The target was the proteinase inhibitor I42 chagasin domain-containing protein from Niabella.

Target sequence: MEKKITLQIGETVQLQLESLGGAGYSWVIAQNDEQVTGVKLSGTEREPRKNEPVGGSSVTNVSVIGTGKGVSSIKLEQKRIWETDKEPLKTVVIEATVV

Starting minibinder sequence: GFKLTGVYYNKDDGYVIFNLFRDGRLYAVPFDIKKDKYYVAFRELGSGVWKLVTSPSDISDKDVEYLKKLNKYYLDIFEKLQ

Folding the sequences together gives this model.
Amino acid sequence: MEKKITLQIGETVQLQLESLGGAGYSWVIAQNDEQVTGVKLSGTEREPRKNEPVGGSSVTNVSVIGTGKGVSSIKLEQKRIWETDKEPLKTVVIEATVV
Amino acid sequence: GFKLTGVYYNKDDGYVIFNLFRDGRLYAVPFDIKKDKYYVAFRELGSGVWKLVTSPSDISDKDVEYLKKLNKYYLDIFEKLQ
């Protein structure tokens, strides 16, 4: 999956990715030029409540902020961080141009 | 104590994973059935990223051993129900 975005310095663009946290998967930043873009990943999990059913759907929020002029090829991989000998479950490439 | 928040089992994937919660953290004790190997991972609520437990500062050795025993207990029950 590949996306292209254009942003100004200081501008933030947000995207959402499907989370499979209960199956042990995380989105990780495999590639990013931090001189051009800042990338932050966050989840939506909350504290379980009394009588709350287990499981459920969730997303991983991706926040991309322009920090310097240029192009960053951001690569995000969905993987179990302990599995070093397997391909990622999914890969997302974001080509970010900061103007 | 730890509260069970989810169970993942997939025979083709070869994993059993029990998810637990305690004091603002989610814990997972994945068991790789083919490799006969446990991992212990945690994440802060809202982080979206698992981290492996690599030192007592992440979680005590006593808690790690408790989580492994708990996972084995549920794994034994689950396999009897197949």
């Amino acid at each position: 999956m590949e996306k292209k975005i254009t942003l100004q310095i200081g501008e933030t663009v947000q995207l959402q990715l499907e989370s499979l946290g209960g199956a042990g998967y995380s989105w990780v930043i495999a590639q990013n030029d931090e001189q051009v873009t800042g990338v932050k990943l966050s989840g939506t999990e909350r504290e379980p409540r009394k009588n709350e059913p287990v499981g459920g759907s969730s997303v991983t929020n991706v926040s991309v902020i322009g920090t310097g002029k240029g192009v960053s090829s951001i690569k995000l991989e969905q993987k179990r961080i302990w599995e070093t000998d397997k391909e990622p479950l999914k890969t997302v490439v974001i080509e970010a141009t900061v103007v | 104590g730890f509260k069970l928040t989810g169970v993942y089992y997939n025979k083709d994937d070869g994993y059993v994973i029990f998810n637990l919660f305690r004091d603002g953290r989610l814990y997972a004790v994945p068991f790789d059935i083919k490799k006969d190997k446990y991992y212990v991972a945690f994440r802060e609520l809202g982080s979206g990223v698992w981290k492996l437990v690599t030192s007592p500062s992440d979680i005590s050795d006593k808690d790690v051993e408790y989580l492994k025993k708990l996972n084995k207990y549920y794994l034994d029950i689950f396999e009897k129900l197949q």

Nothing here was measured; every structure and every outcome was computed.

So here was the deal with the F21Y + L45K mutant: it was predicted to bind about as well as the start. The binder's F21, on strand 2, had rested against target E47 and P48, and tyrosine kept only P48. In a binder loop, L45 had lain along target E45, R46 and E47, whereas lysine just grazed E45. That packing seemed dispensable here, but the starting design stayed.

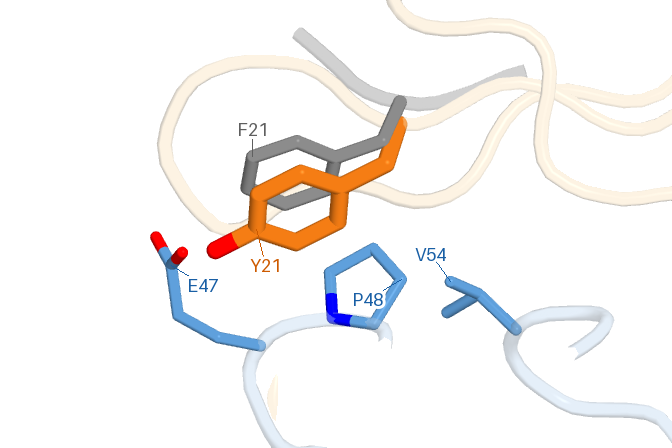
F21Y is shown by target E47, P48 and V54, with the old side chain gray, the new one orange and the target's residues blue. Throughout, dashed lines are the polar contacts of just the one model drawn; the text follows the consensus of the predictions, so the two can differ.

When R43H + V49S went into the starting design, predicted binding was essentially unchanged. On strand 4, histidine traded arginine's salt bridge with target E45 for a hydrogen bond and kept the packing, perhaps a fair exchange. Loop position 49 only brushed target S26 and W27 either way. Neither mutation was kept.

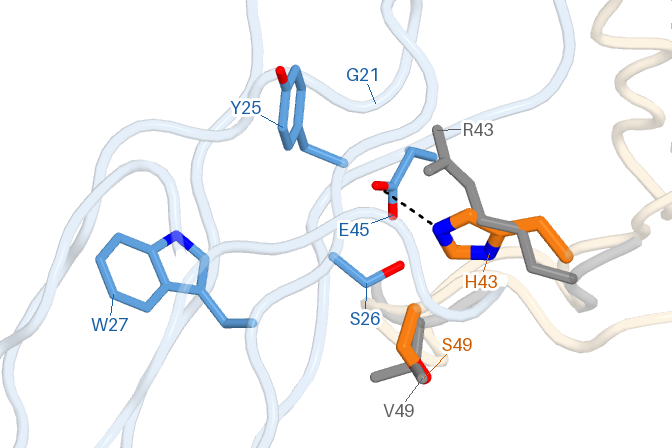
R43H + V49S is shown with target G21, Y25, S26, W27 and E45.

With L45F + L52K, modelled binding held steady, and the start again stood. Phenylalanine touched only target E47, while lysine at loop position 52 still lay against target I81 and W82, presumably using its long hydrocarbon stem as leucine's stand-in.

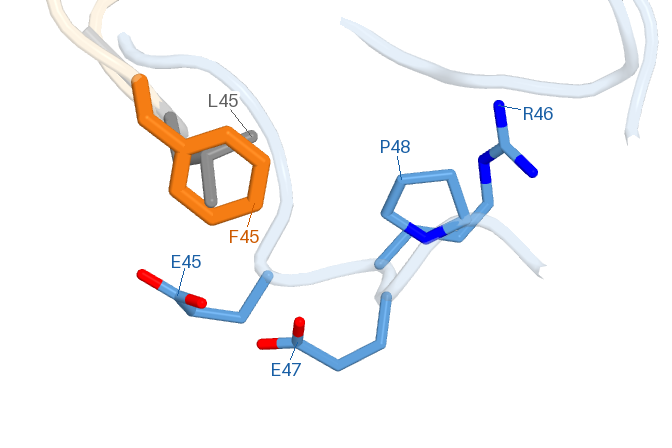
L45F is shown beside target E45 through P48.

As for G46N + S47Y, predicted binding stayed about level, and the pair was set aside. The binder's loop residue 46 bonded to target G43 backbone to backbone, which asparagine could do as well as glycine. Tyrosine, like serine before it, hardly reached the target.

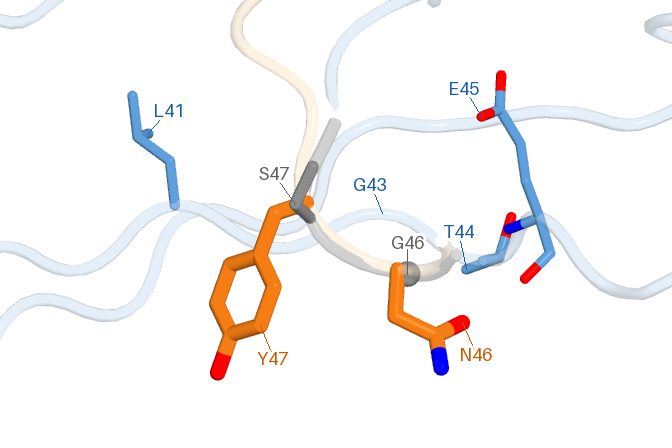
G46N + S47Y is shown with target L41, G43, T44 and E45.

The story with K3L + A41Q was that it was predicted to bind better. On strand 1, lysine had made no lasting contact, but leucine settled against target P48, R49 and K50, where a proline ring and long side-chain stems plausibly offered a greasy surface. Glutamine on strand 4 touched the target only lightly. The binder's G48 also gained a backbone hydrogen bond to target L41, and its W50 shifted from target G21 and G24 toward S26. Both mutations were carried forward and shared the credit.

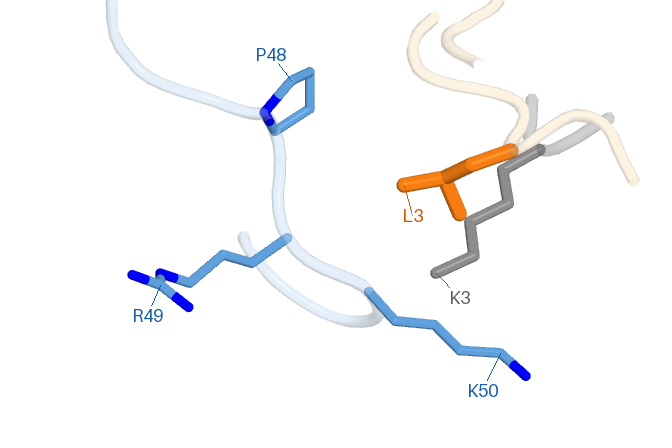
K3L is shown with target P48, R49 and K50.

When D13A + L45F entered the best design so far, predicted binding was greatly weakened. Alanine removed a binder loop's salt bridge to target R80, and the binder's N19 lost its hydrogen bond to target G22. Phenylalanine kept leucine's contacts and had been tolerated earlier, so suspicion fell on D13A, though it was never tested alone.

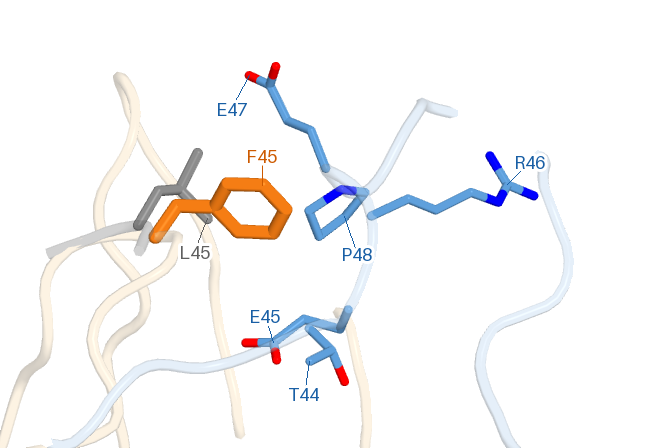
L45F is shown alongside target T44 through P48.

With Y39Q + L52M, computed binding deteriorated. Glutamine on strand 4 still met target W82, but without an aromatic ring, and methionine held target I81 while letting go of W82. Other binder residues picked up contact with that tryptophan, apparently without making up the difference.

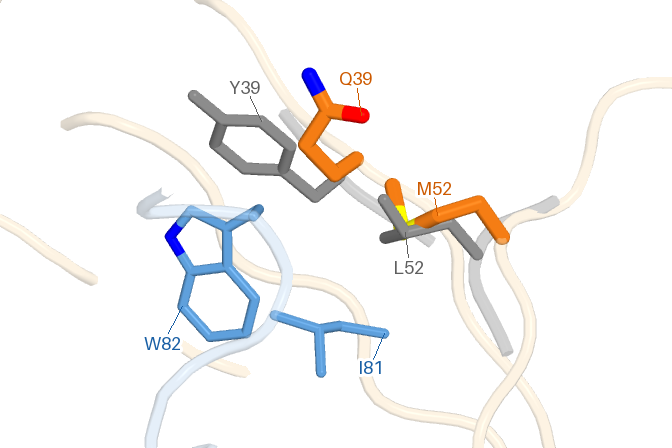
Y39Q + L52M is shown with target I81 and W82.

Turning to L26F + A28N, predicted binding improved on the best design so far. Both sat on strand 3. Leucine had touched target P48, and the larger phenylalanine reached E45 as well. Where alanine had made no stable contact, asparagine hydrogen-bonded to the backbone of target G21, a natural partner for an amide because glycine leaves its backbone exposed. The binder's Q41 and S47 also gained bonds to the backbone of target G24 and G43, respectively. Either mutation could have been responsible, and both were kept.

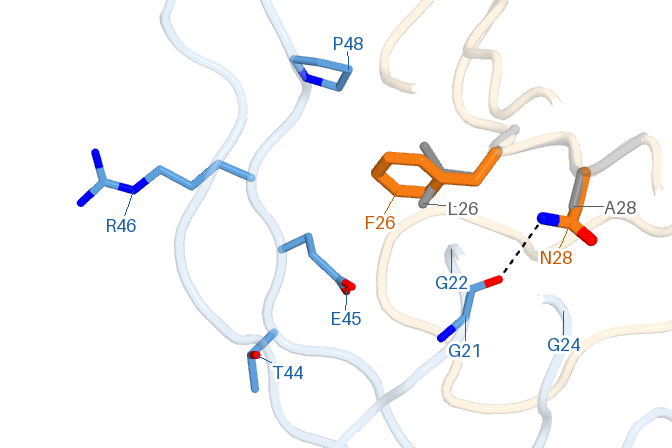
L26F + A28N is shown with target residues including G21, G24, E45 and P48.

Here was the deal with L3K + Y39L: it was expected to bind worse. Lysine kept target P48 but swapped packing against R49 for a hydrogen bond to its backbone. Leucine at 39 still touched target W82. The cost may have come from poorer nonpolar contact at 3, the missing ring at 39, or both.

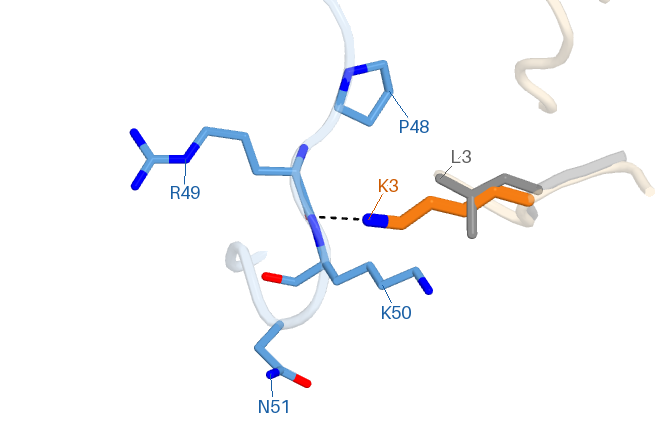
L3K is shown beside target P48 through N51.

When Y15D + W50V was introduced, modelled binding was weakened. On strand 2, the binder's Y15 had leaned on target R80 and W82 and hydrogen-bonded to W82 and E83. Aspartate did none of this, and the salt bridge from binder D13 to target R80 went too. Valine at loop position 50 touched target S26 and I81 but lost G21 and the backbone bond to S26. Two large aromatics left together, so the blame could not be divided.

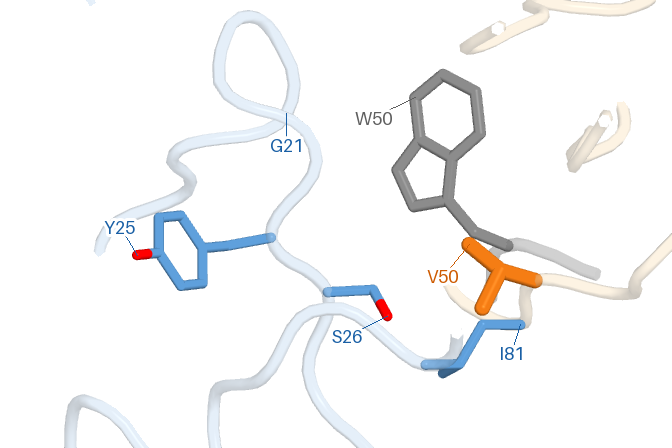
W50V is shown with target G21, Y25, S26 and I81.

With Y15S + L45N, predicted binding deteriorated sharply. The binder could not be placed on the target reliably, so the new contacts were unknown. Serine was probably too short to replace tyrosine against target R80, W82 and E83, and asparagine may have given up leucine's contact with target E47.

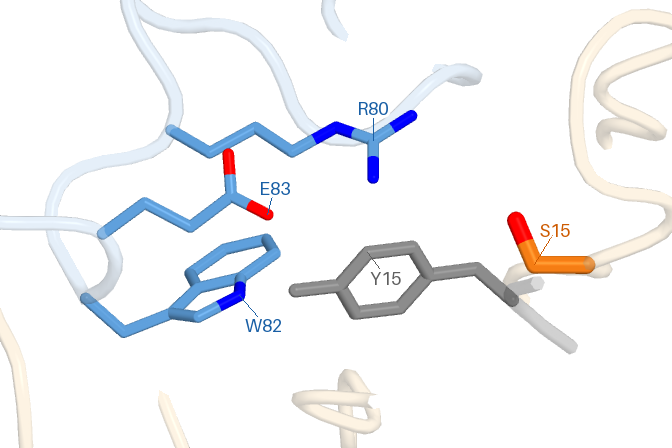
Y15S is shown with target R80, W82 and E83.

As for N28Q + P30A, computed binding remained much the same, and neither was adopted. Glutamine preserved the hydrogen bond to target G21, and alanine on strand 3 still touched target W82, as proline had. The binder's Q41 and W50 lost hydrogen bonds at no evident net cost.

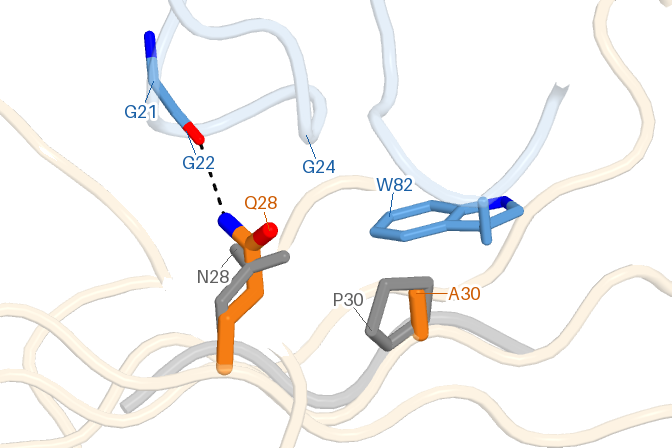
N28Q + P30A is shown with target G21, G22, G24 and W82.

The story with L3M + N28E was that it was predicted to bind about equally well. Methionine, still nonpolar, covered target P48 and K50 instead of P48 and R49. Glutamate left target G21 to rest on G22 and bond to the backbone of G24. The binder's R43 lost its salt bridge to target E45, again suggesting that this link was negotiable. The best design so far stood.

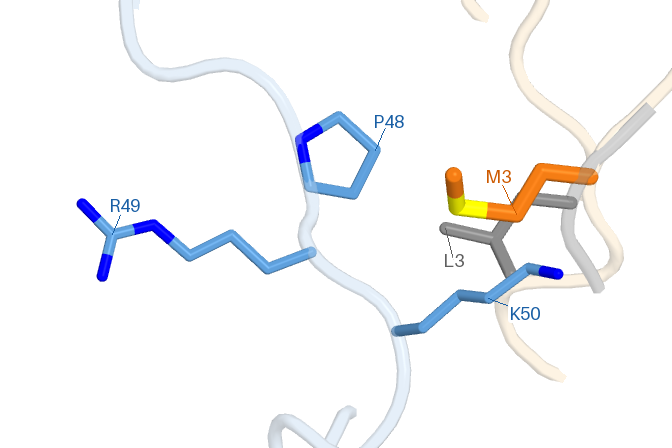
L3M is shown with target P48, R49 and K50.

When L3K + N28Q went in, predicted binding was weakened. Lysine bonded to the backbone of target R49 but lost leucine's packing, and the binder's S47 and G48 lost their backbone bonds to the target. Glutamine bonded to both target G21 and G22 and had been tolerated before, making lysine the likelier cause.

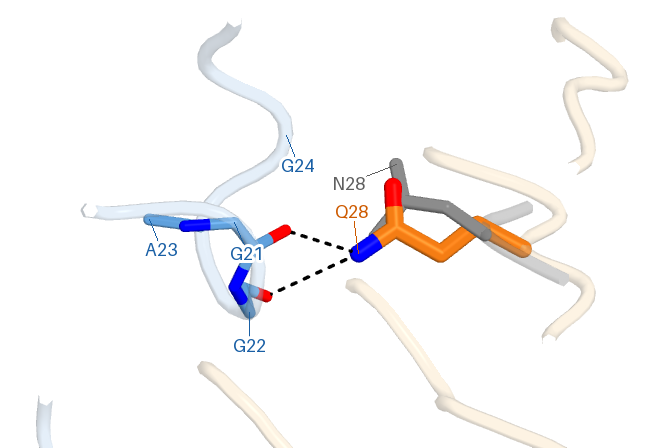
N28Q is shown beside target G21 through G24.

With F18L + T54K, modelled binding improved, and both were carried forward. Neither position 18, on strand 2, nor position 54, in a loop, held any lasting contact with the target before or after. Elsewhere, the binder's V49 and W50 lost contacts, and its D32 came near the like-charged target E83. The contacts did not explain this gain.

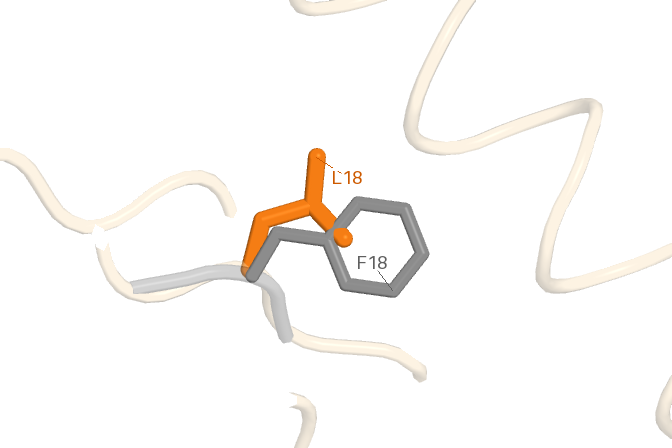
F18L is shown with no target residue close enough to draw.

Turning to F21Y + W50Y, predicted binding was about unchanged. Tyrosine at 21 kept its packing and added a hydrogen bond to target E47. Tyrosine at 50 stayed on target S26 and recovered both the G21 contact and the backbone bond to S26. The extra contacts brought no clear benefit, and the pair was left behind.

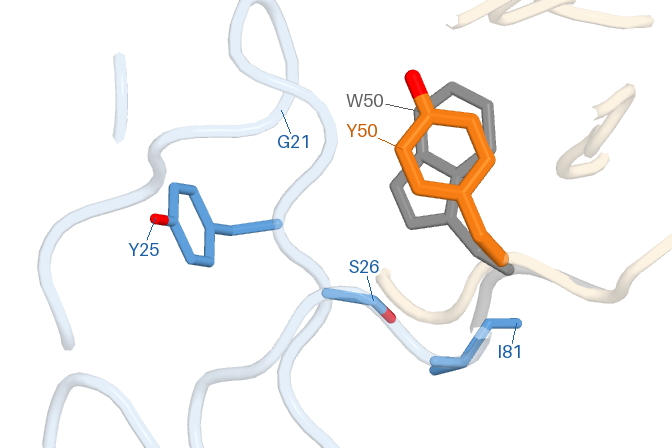
W50Y is shown with target G21, Y25, S26 and I81.

So here was the deal with D13Q + L52T: it was predicted to bind worse. Glutamine reduced the salt bridge with target R80 to a hydrogen bond, and threonine only skimmed target I81, where leucine had covered I81 and W82. Lost charge, lost reach, or both could have accounted for it.

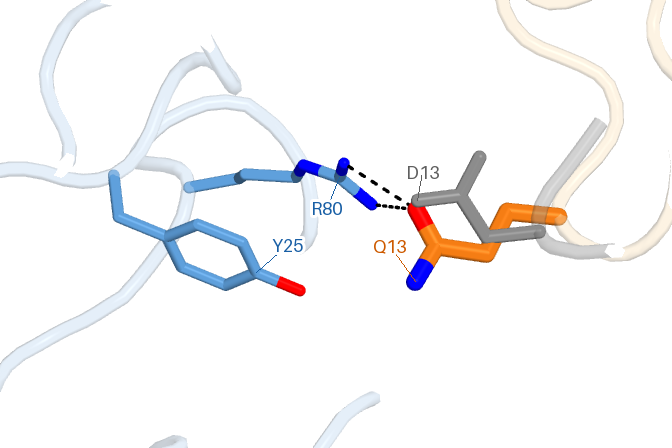
D13Q is shown with target Y25 and R80.

When L3K + Q41A was introduced, reversing an earlier pair, computed binding was weakened. Leucine had spanned target P48, R49 and K50, whereas lysine lay only on P48 and bonded to the backbone of R49. Alanine could not make glutamine's hydrogen bond to target G24. This supported the earlier pair without separating its members.

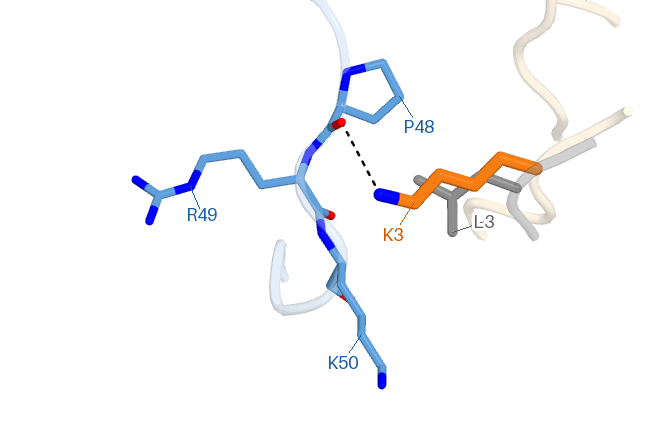
L3K is shown with target P48, R49 and K50.

With F78I + K80S, predicted binding held steady. Both positions lay on the binder's helix, and neither engaged the target before or after, which fitted the result. They were not kept.

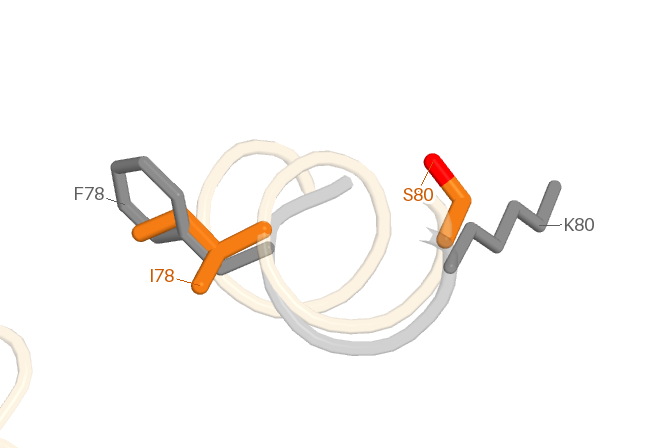
F78I + K80S is shown with no target residue close enough to draw.

The best design overall therefore carried K3L + A41Q, L26F + A28N and F18L + T54K. It was predicted to bind far better than the start, with a confidently modelled interface.

Its sequence was: GFLLTGVYYNKDDGYVILNLFRDGRFYNVPFDIKKDKYYVQFRELGSGVWKLVKSPSDISDKDVEYLKKLNKYYLDIFEKLQ

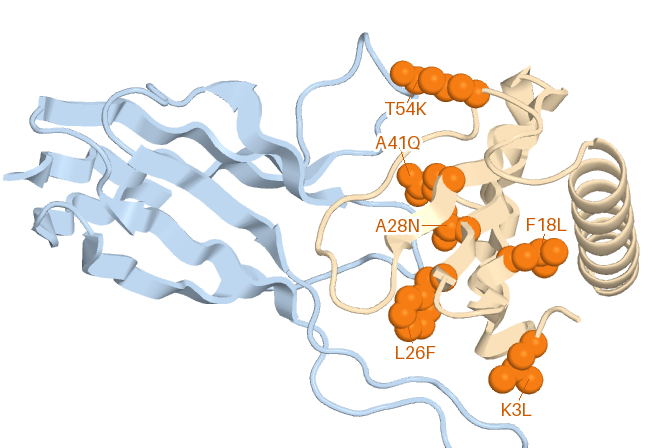
The whole final complex is shown with the target pale blue, the binder pale orange and the side chains that differ from the start as orange spheres.

So what did this target want? Around target R80 to E83, the predictions favored a binder with an acid at 13, tyrosines at 15 and 39, and a side chain at 52 that covered both I81 and W82, as leucine did. Around target P48, they favored a nonpolar residue at binder position 3, leucine or methionine, with aromatics at 21 and 26. Along the exposed backbone of target G21 to G24, they favored hydrogen-bonding side chains, such as the binder's amides at 19, 28 and 41, while binder residues 46 to 48 paired with target G43 and L41 through their backbones. Binder positions 43 and 45 appeared more forgiving, and L18 and K54 came with an unexplained gain. Since every mutation had a partner, the warnings remained inferences, but the predictions argued against lysine at 3, a neutral residue at 13, a small one at 15, and losing the ring at 39.